Interviewer: The target is perlucin-like, from Ruditapes philippinarum, with this sequence: MQTHFIVWLFTCFAIISVYQACDPGWKSFQDSCYQFFTELKSWPDAKAHCESIESHLVIVMTSDENNFLKSYLRQIRHTQHIDQVWMDGDDFKSEGSWIWDNTGEKFEILDWGPGEPNQNGGEEDCVSFYSHDNFRWNDEHCNKNFNFLCEYELYTNESSILG

The starting minibinder is: NEQMRQALEEKLQYLQRNPAKVGLSYLRFKLSRFERYSKRAEPGNYDALQKLLKYLKEQIEKKEQQ

Backbone model:
């Protein structure tokens, strides 16, 4: 059977199990799946879009995850124009105090670009990957329209992806 | 399911090899997700899952004491 043959070829690399667990088109890393969206949306609209497909804006909790995502975005940049890419962070509750909106947890790792965050409006800011800083982080007005990344975890309440 | 059991074992190995790479927010997030999964996990995954849950709880307690 062709499925057994393909599984045998990929079990030597251990990569196939993770890749086959994510929905088609989603990029796998560790226990998470990621999807880049070419649509330009405000931060609230991007957040709502991810939620409508049983995911969330990407939450970056380790340097390994951050490095993977930056490398992934650099590859996409070869074929897509990217300015900034929304992630789940904001400072709505207290200016300058950054949290992941989905969890309410503080940022534990930081990767701000030069001079960031700059607080240049004194209003609600959201966090993005910034292409000009090789996808280091930027604070930006949440109403701006950018690309975005959605994420889901393999073992969550989200459907079929748990295997 | 062999794929999920392997994923659980690999996550535990990652955490054990890289304790300094993860903080309290990460550990709490993963504990919450894995506890939710435990309510529906297949019996074949239970041992790997319980080892992971135990490790996460131990690490959270350790970091909260710091």

Every structure here is computed rather than measured, as is every verdict on whether a mutation strengthens, weakens or maintains binding.

The first round combines M4I, L24V and R33F in the binder. What happens?

Designer: Together they are predicted to impair binding. In the starting design, M4 in helix 1 rests against the target's Y155. In helix 2, L24 makes a backbone hydrogen bond to the target's E108, while R33 forms a salt bridge with E153 and lies against Y155 and T156. Phenylalanine cannot supply that salt bridge, a possible cost, but the variant has no reliable placement and no mutation can be singled out. The starting design stays.

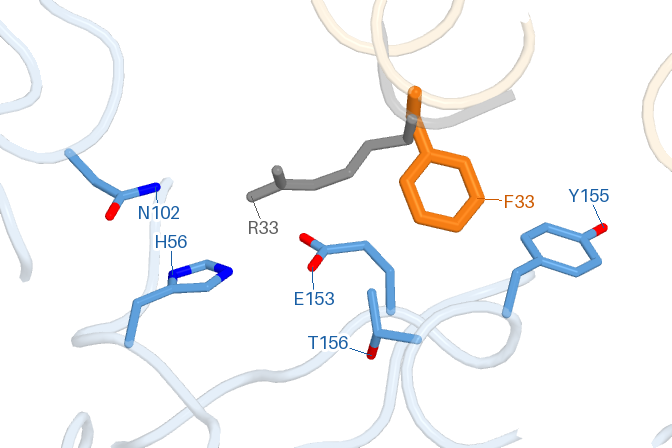
R33F near the target's E153, Y155 and T156, with the old side chain gray, the new one orange and target residues blue. Only one of the repeated predictions is pictured each time, with dashes for its possible hydrogen bonds; the text goes by what most predictions agree on, which may be fewer bonds.

Interviewer: What about K21R, in the binder's loop before helix 2?

Designer: Computed binding stays about level. K21 lies against the target's D64 and forms a salt bridge with it. Arginine keeps the positive charge yet only grazes D64, and the binder's K30 loses its hydrogen bond to the target's Y155. These losses appear tolerable, but with no gain we keep lysine.

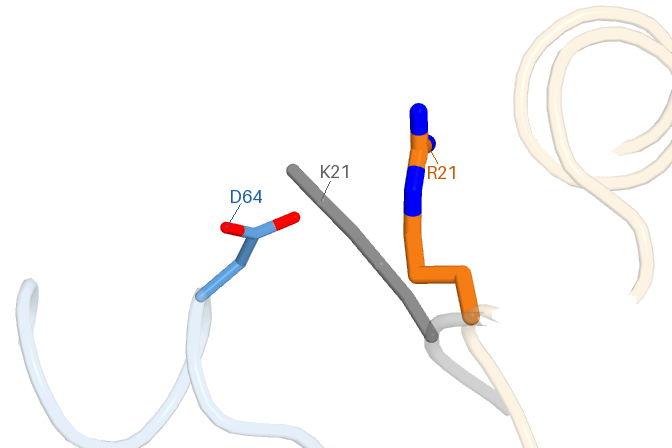
K21R beside the target's D64.

Interviewer: How do K30Y, F34R and R36L fare together?

Designer: They are predicted to diminish binding sharply, and are dropped. All sit in helix 2. K30 pairs with the target's acidic D31 and hydrogen-bonds to Y155, F34 leans on Y155, and R36 has no lasting contact. The variant cannot be placed with confidence. Removing a charge partner for D31 and an aromatic neighbour for Y155 could both plausibly hurt.

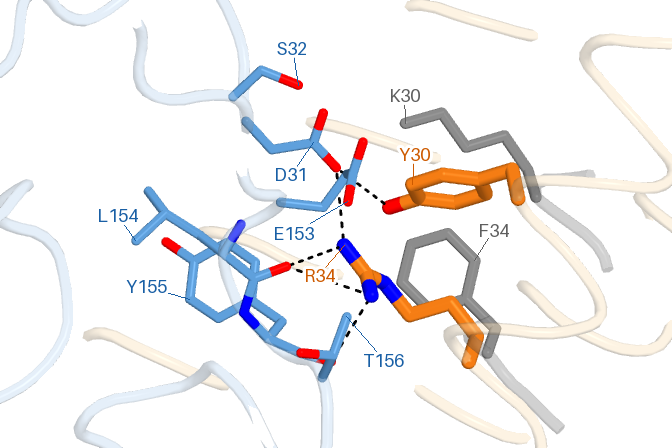
K30Y and F34R near the target's D31, E153 and Y155.

Interviewer: And Q6L with R33K and R40Y?

Designer: That set is predicted to be harmless, though no better, so it isn't kept. Position 6 in helix 1 makes no steady contact with either side chain. K33 preserves the salt bridge to the target's E153 and the contact with T156, but gives up Y155. R40, in helix 2, hydrogen-bonds to the backbone of T156, whereas Y40 bonds to the backbone of Y155 and touches I161. The trades may roughly cancel.

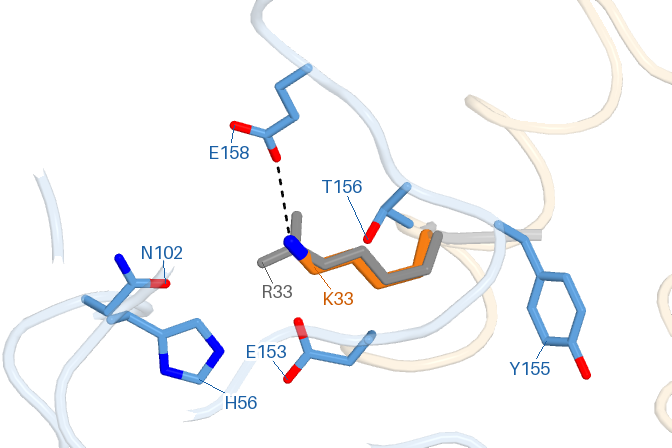
R33K near the target's E153, Y155 and T156.

Interviewer: What does F34Y do alone?

Designer: It is predicted to leave binding much as it is. The added hydroxyl allows a hydrogen bond to the target's D31, replacing the contact with Y155. Meanwhile the binder's K11 loses its hydrogen bond to Q30, and K30 loses its bond to Y155. A new polar contact can come at its neighbours' expense. Phenylalanine stays.

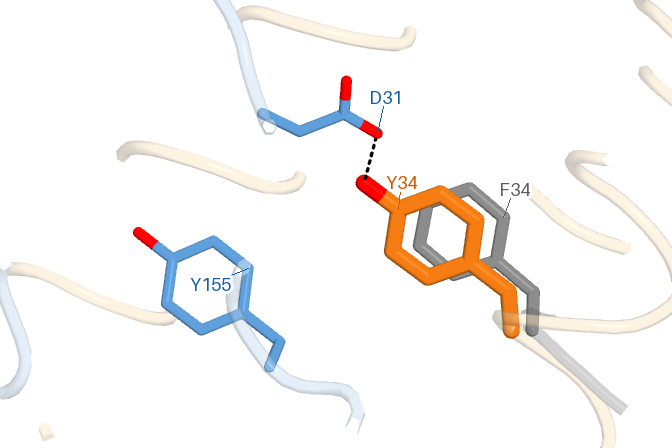
F34Y with the target's D31 and Y155.

Interviewer: Suppose we combine E10R and Y26E.

Designer: Computed binding goes down, so neither is retained. E10 in helix 1 has no regular partner on the target. Y26 in helix 2 covers the target's M61 and T62 and makes a backbone hydrogen bond to E108. Glutamate would replace that broad ring with a negative charge near an acidic residue. That is the likelier culprit, though the mutations come as a pair and the variant's position is uncertain.

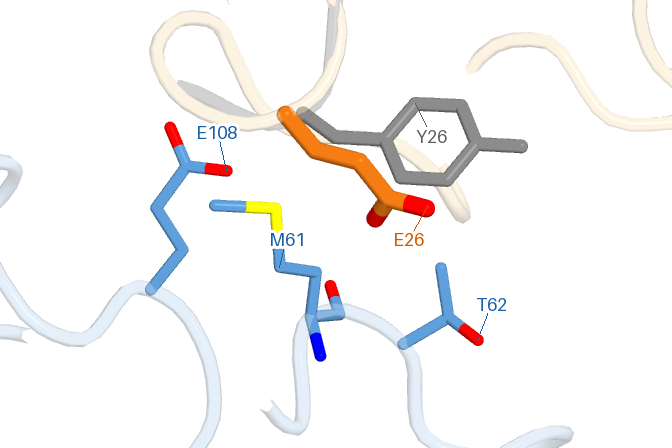
Y26E, laid onto the earlier design's pose, near the target's M61, T62 and E108.

Interviewer: What comes of G23Q, R36Q and R40H?

Designer: This variant is predicted to bind far more weakly, and is set aside. G23, in the binder's loop, just brushes the target's E108, R36 has no steady partner, and R40 bonds to the backbone of T156. No dependable complex emerges, and the old contacts explain little. The loop may need glycine's flexibility, or losing positive charge may hurt against this acidic surface.

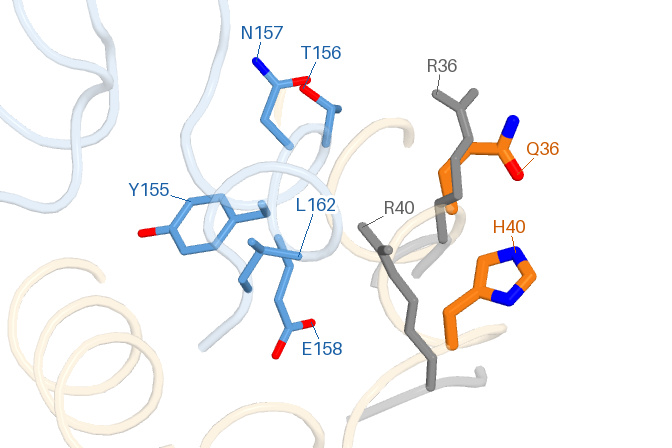
R36Q and R40H near the target's Y155, T156 and N157.

Interviewer: How about M4I paired with Y26L?

Designer: The pair is predicted to be very harmful, and we keep the starting design. M4 touches the target's Y155, and Y26 lies over M61 and T62. Both replacements are hydrophobic but branched, and leucine lacks tyrosine's flat face. Poorer shape matching is a reasonable guess, but there is no trustworthy model of the complex, and either mutation could contribute.

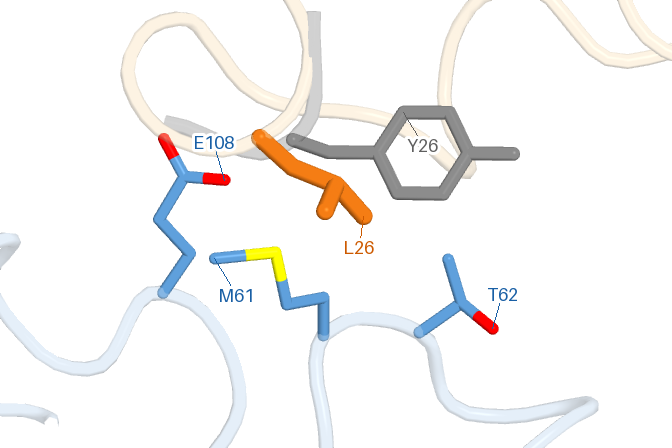
Y26L, laid onto the earlier design's pose, with the target's M61, T62 and E108.

Interviewer: What is the verdict on F29I?

Designer: Computed binding falls steeply, so it is rejected. F29 in helix 2 nestles against the target's M61, T103 and E153. With isoleucine, the binder finds no well-defined position. Since this is the only mutation, I infer that the site needs the reach and shape of an aromatic ring, and that hydrophobicity alone is insufficient.

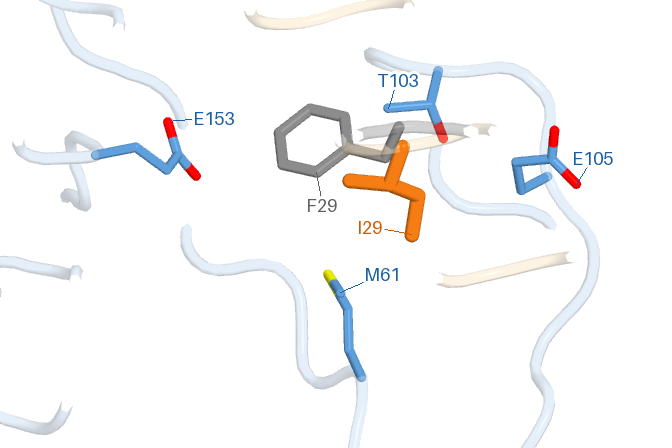
F29I among the target's M61, T103, E105 and E153.

Interviewer: And Y26F by itself?

Designer: It is predicted to impair binding, so tyrosine stays. Phenylalanine could in principle still cover the target's M61 and T62, and the bond to E108 uses backbone, yet the binder's placement becomes unreliable. The hydroxyl seems to matter, although the contacts don't show why.

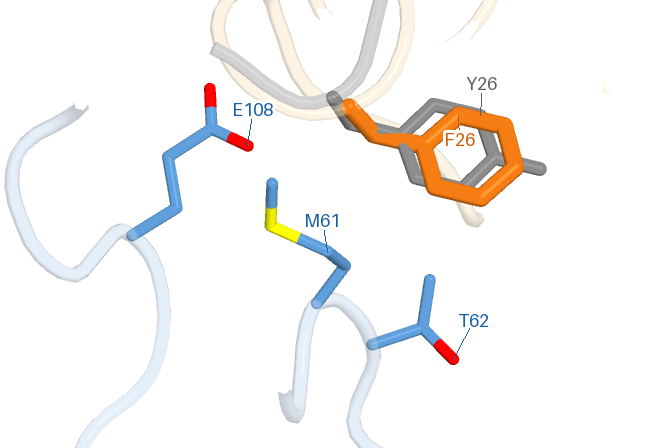
Y26F near the target's M61, T62 and E108.

Interviewer: What happens with K30R?

Designer: The variant is predicted to bind more weakly and isn't kept. K30 makes a salt bridge with the target's D31 and a hydrogen bond to Y155. Arginine has the same charge, but its new contacts can't be modelled reliably. Its larger, flat tip may fit poorly where lysine's compact amine sits.

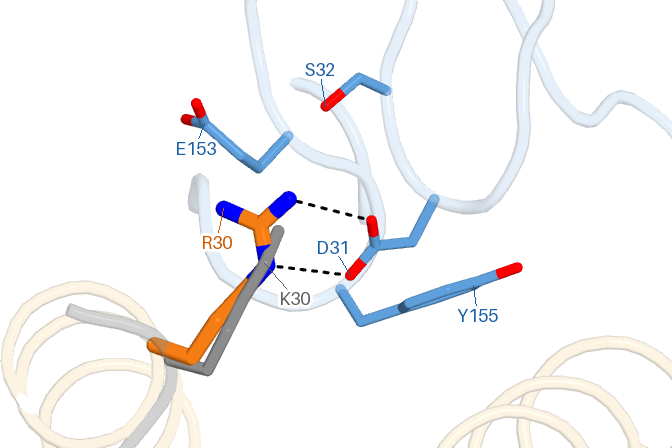
K30R near the target's D31, S32 and Y155.

Interviewer: What do M4I and F29Y give together?

Designer: They are predicted to boost binding, and this becomes the best design so far. I4 touches the target's Y155, as methionine does. Y29 keeps an aromatic ring against T103 and gains a hydrogen bond to E153, although the M61 contact is absent in this model. A hydroxyl suits a carboxylate partner, so that bond is an attractive explanation, but this round cannot divide the credit.

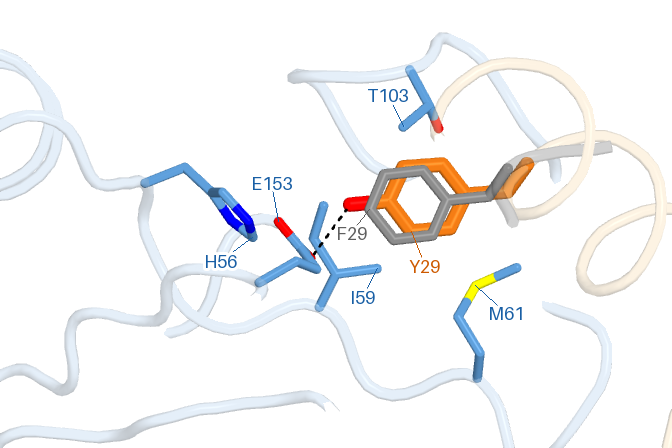
F29Y near the target's M61, T103 and E153.

Interviewer: On that design, what does A7L do?

Designer: Computed binding goes up, and we carry L7 forward. Alanine here in helix 1 scarcely reaches the target's L154. Leucine extends to D31, L154 and Y155. The gain probably comes from a longer side chain engaging surface that alanine leaves unused.

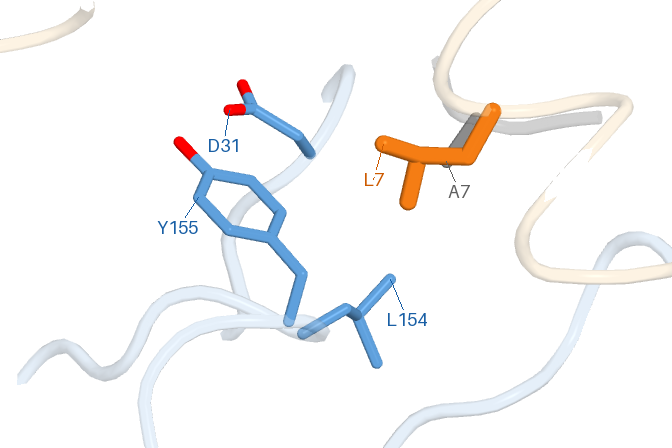
A7L with the target's D31, L154 and Y155.

Interviewer: Then how do L7Q, L24V and R33H fare?

Designer: They are predicted to improve binding, making this the best design so far. Q7 exchanges leucine's contacts for a hydrogen bond to the target's Y155, suggesting that a longer side chain here can also be polar. V24 keeps the backbone bond to E108. H33 sits against E153 and T156, giving up arginine's salt bridge to E153, its contact with Y155 and the hydrogen bond it has by now to N102. The binder's K11 also lies less closely against D31.

The contacts don't readily explain the gain, and no single mutation earns the credit. Still, the salt bridge at 33 looks dispensable here. Both I4 and V24 appear in the first round's weaker variant too, so a poor combination need not condemn each member.

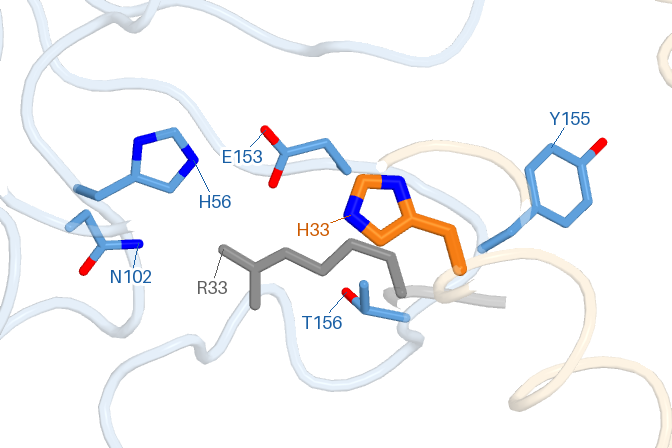
R33H near the target's N102, E153, Y155 and T156.

Interviewer: What about K11M with N45A?

Designer: That pair is predicted to diminish binding greatly, and is discarded. K11 in helix 1 hydrogen-bonds to the target's Q30 and forms a salt bridge with D31. Methionine touches both but makes neither polar interaction, and the binder's L8 loses contact with Y155. Position 45 in helix 3 has no steady contact before or after, so suspicion falls on losing lysine's charge.

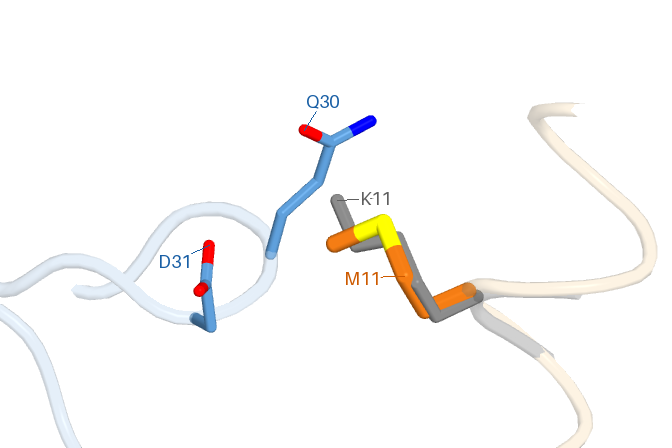
K11M beside the target's Q30 and D31.

Interviewer: And K11M alongside N1D and G44E?

Designer: Computed binding drops a long way again, and none is kept. M11 now touches only the target's D31, with the hydrogen bond and salt bridge gone. Position 1 at the binder's tip and position 44 in helix 3 make no lasting contact either way. Their added negative charge could contribute, but similar losses with different companions strengthen the case for K11.

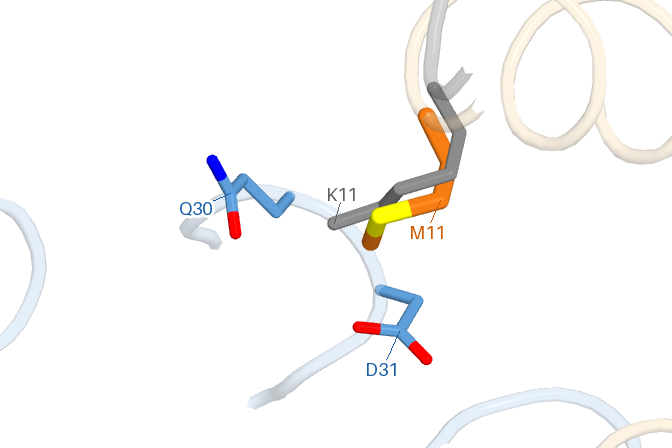
K11M with the target's Q30 and D31.

Interviewer: How does the combination of L8Y, Y29F and R40K do?

Designer: It is predicted to be strongly harmful, so the best design so far stands. Y8 in helix 1 touches the target's Y155, as leucine does. Y29 in the current design lies against M61, T103 and E153, and phenylalanine keeps those contacts but loses the hydrogen bond to E153. K40 loses arginine's faint contact with Y155 through N157. The binder also shifts, and its R28 gains a salt bridge with E105. The result fits a useful hydroxyl at 29, though the other mutations and the shift cloud that reading.

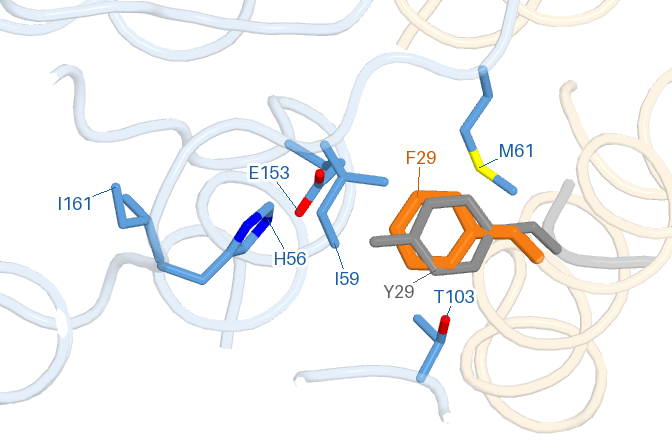
Y29F near the target's M61, T103 and E153.

Interviewer: What about Y37I with G44E?

Designer: The pair is predicted to impair binding and is not adopted. I37 in helix 2 still touches the target's Y155, and position 44 still has no steady contact. The binder's H33 gains a hydrogen bond to the backbone of L154 but leaves T156, while L8 and F34 both lose Y155. The tyrosine ring may help organise that cluster, though an effect of G44E can't be excluded.

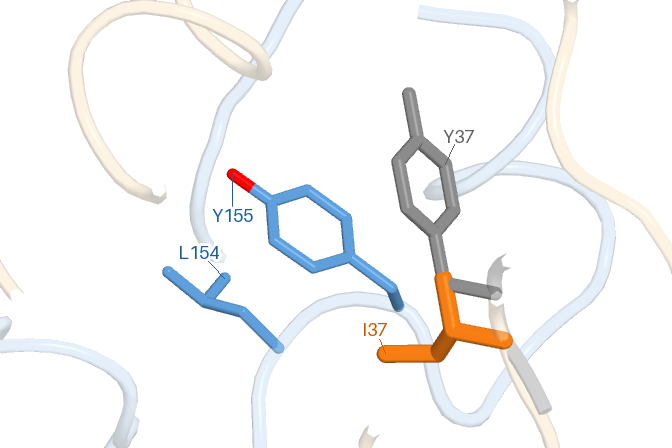
Y37I beside the target's L154 and Y155.

Interviewer: Which design comes out best overall?

Designer: The one from round 14, which carries M4I, A7Q, L24V, F29Y and R33H relative to the start. It is predicted to bind far more tightly than the starting design, and its interface is modelled with confidence.

Its sequence is: NEQIRQQLEEKLQYLQRNPAKVGVSYLRYKLSHFERYSKRAEPGNYDALQKLLKYLKEQIEKKEQQ

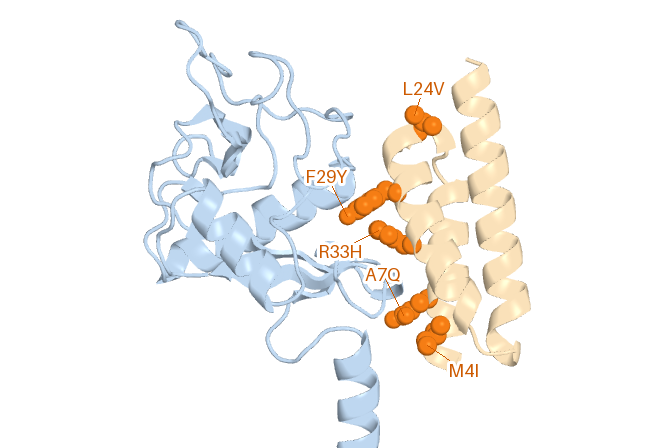
The whole final complex, with the target pale blue, the binder pale orange and the side chains that differ from the start as orange spheres.

Interviewer: What does this target want from a binder?

Designer: The predictions favor aromatic rings on helix 2 over the target's M61, T62 and T103: tyrosine at binder position 26, and a ring at 29, probably best as tyrosine bonding to E153. They favor lysines at 11 and 30 facing the target's D31. Around the target's Y155, the best design places L8, F34 and Y37, with Q7 supplying a hydrogen bond. Position 7 seems to benefit from more reach than alanine offers.

Other modelled contacts support these. The binder's Y14 and K21 engage D64, the backbone at 24 through 26 bonds to E108, S25 bonds to E105 and E108, and Q3 bonds to S17. Position 33 accommodates arginine, lysine or histidine beside E153 and T156, depending on its companions.

The predictions argue against replacing Y26, putting isoleucine at 29, removing the charge at 11 or loosening the cluster around Y155. Even conservative mutations deserve caution, since Y26F and K30R are each predicted to weaken binding on their own.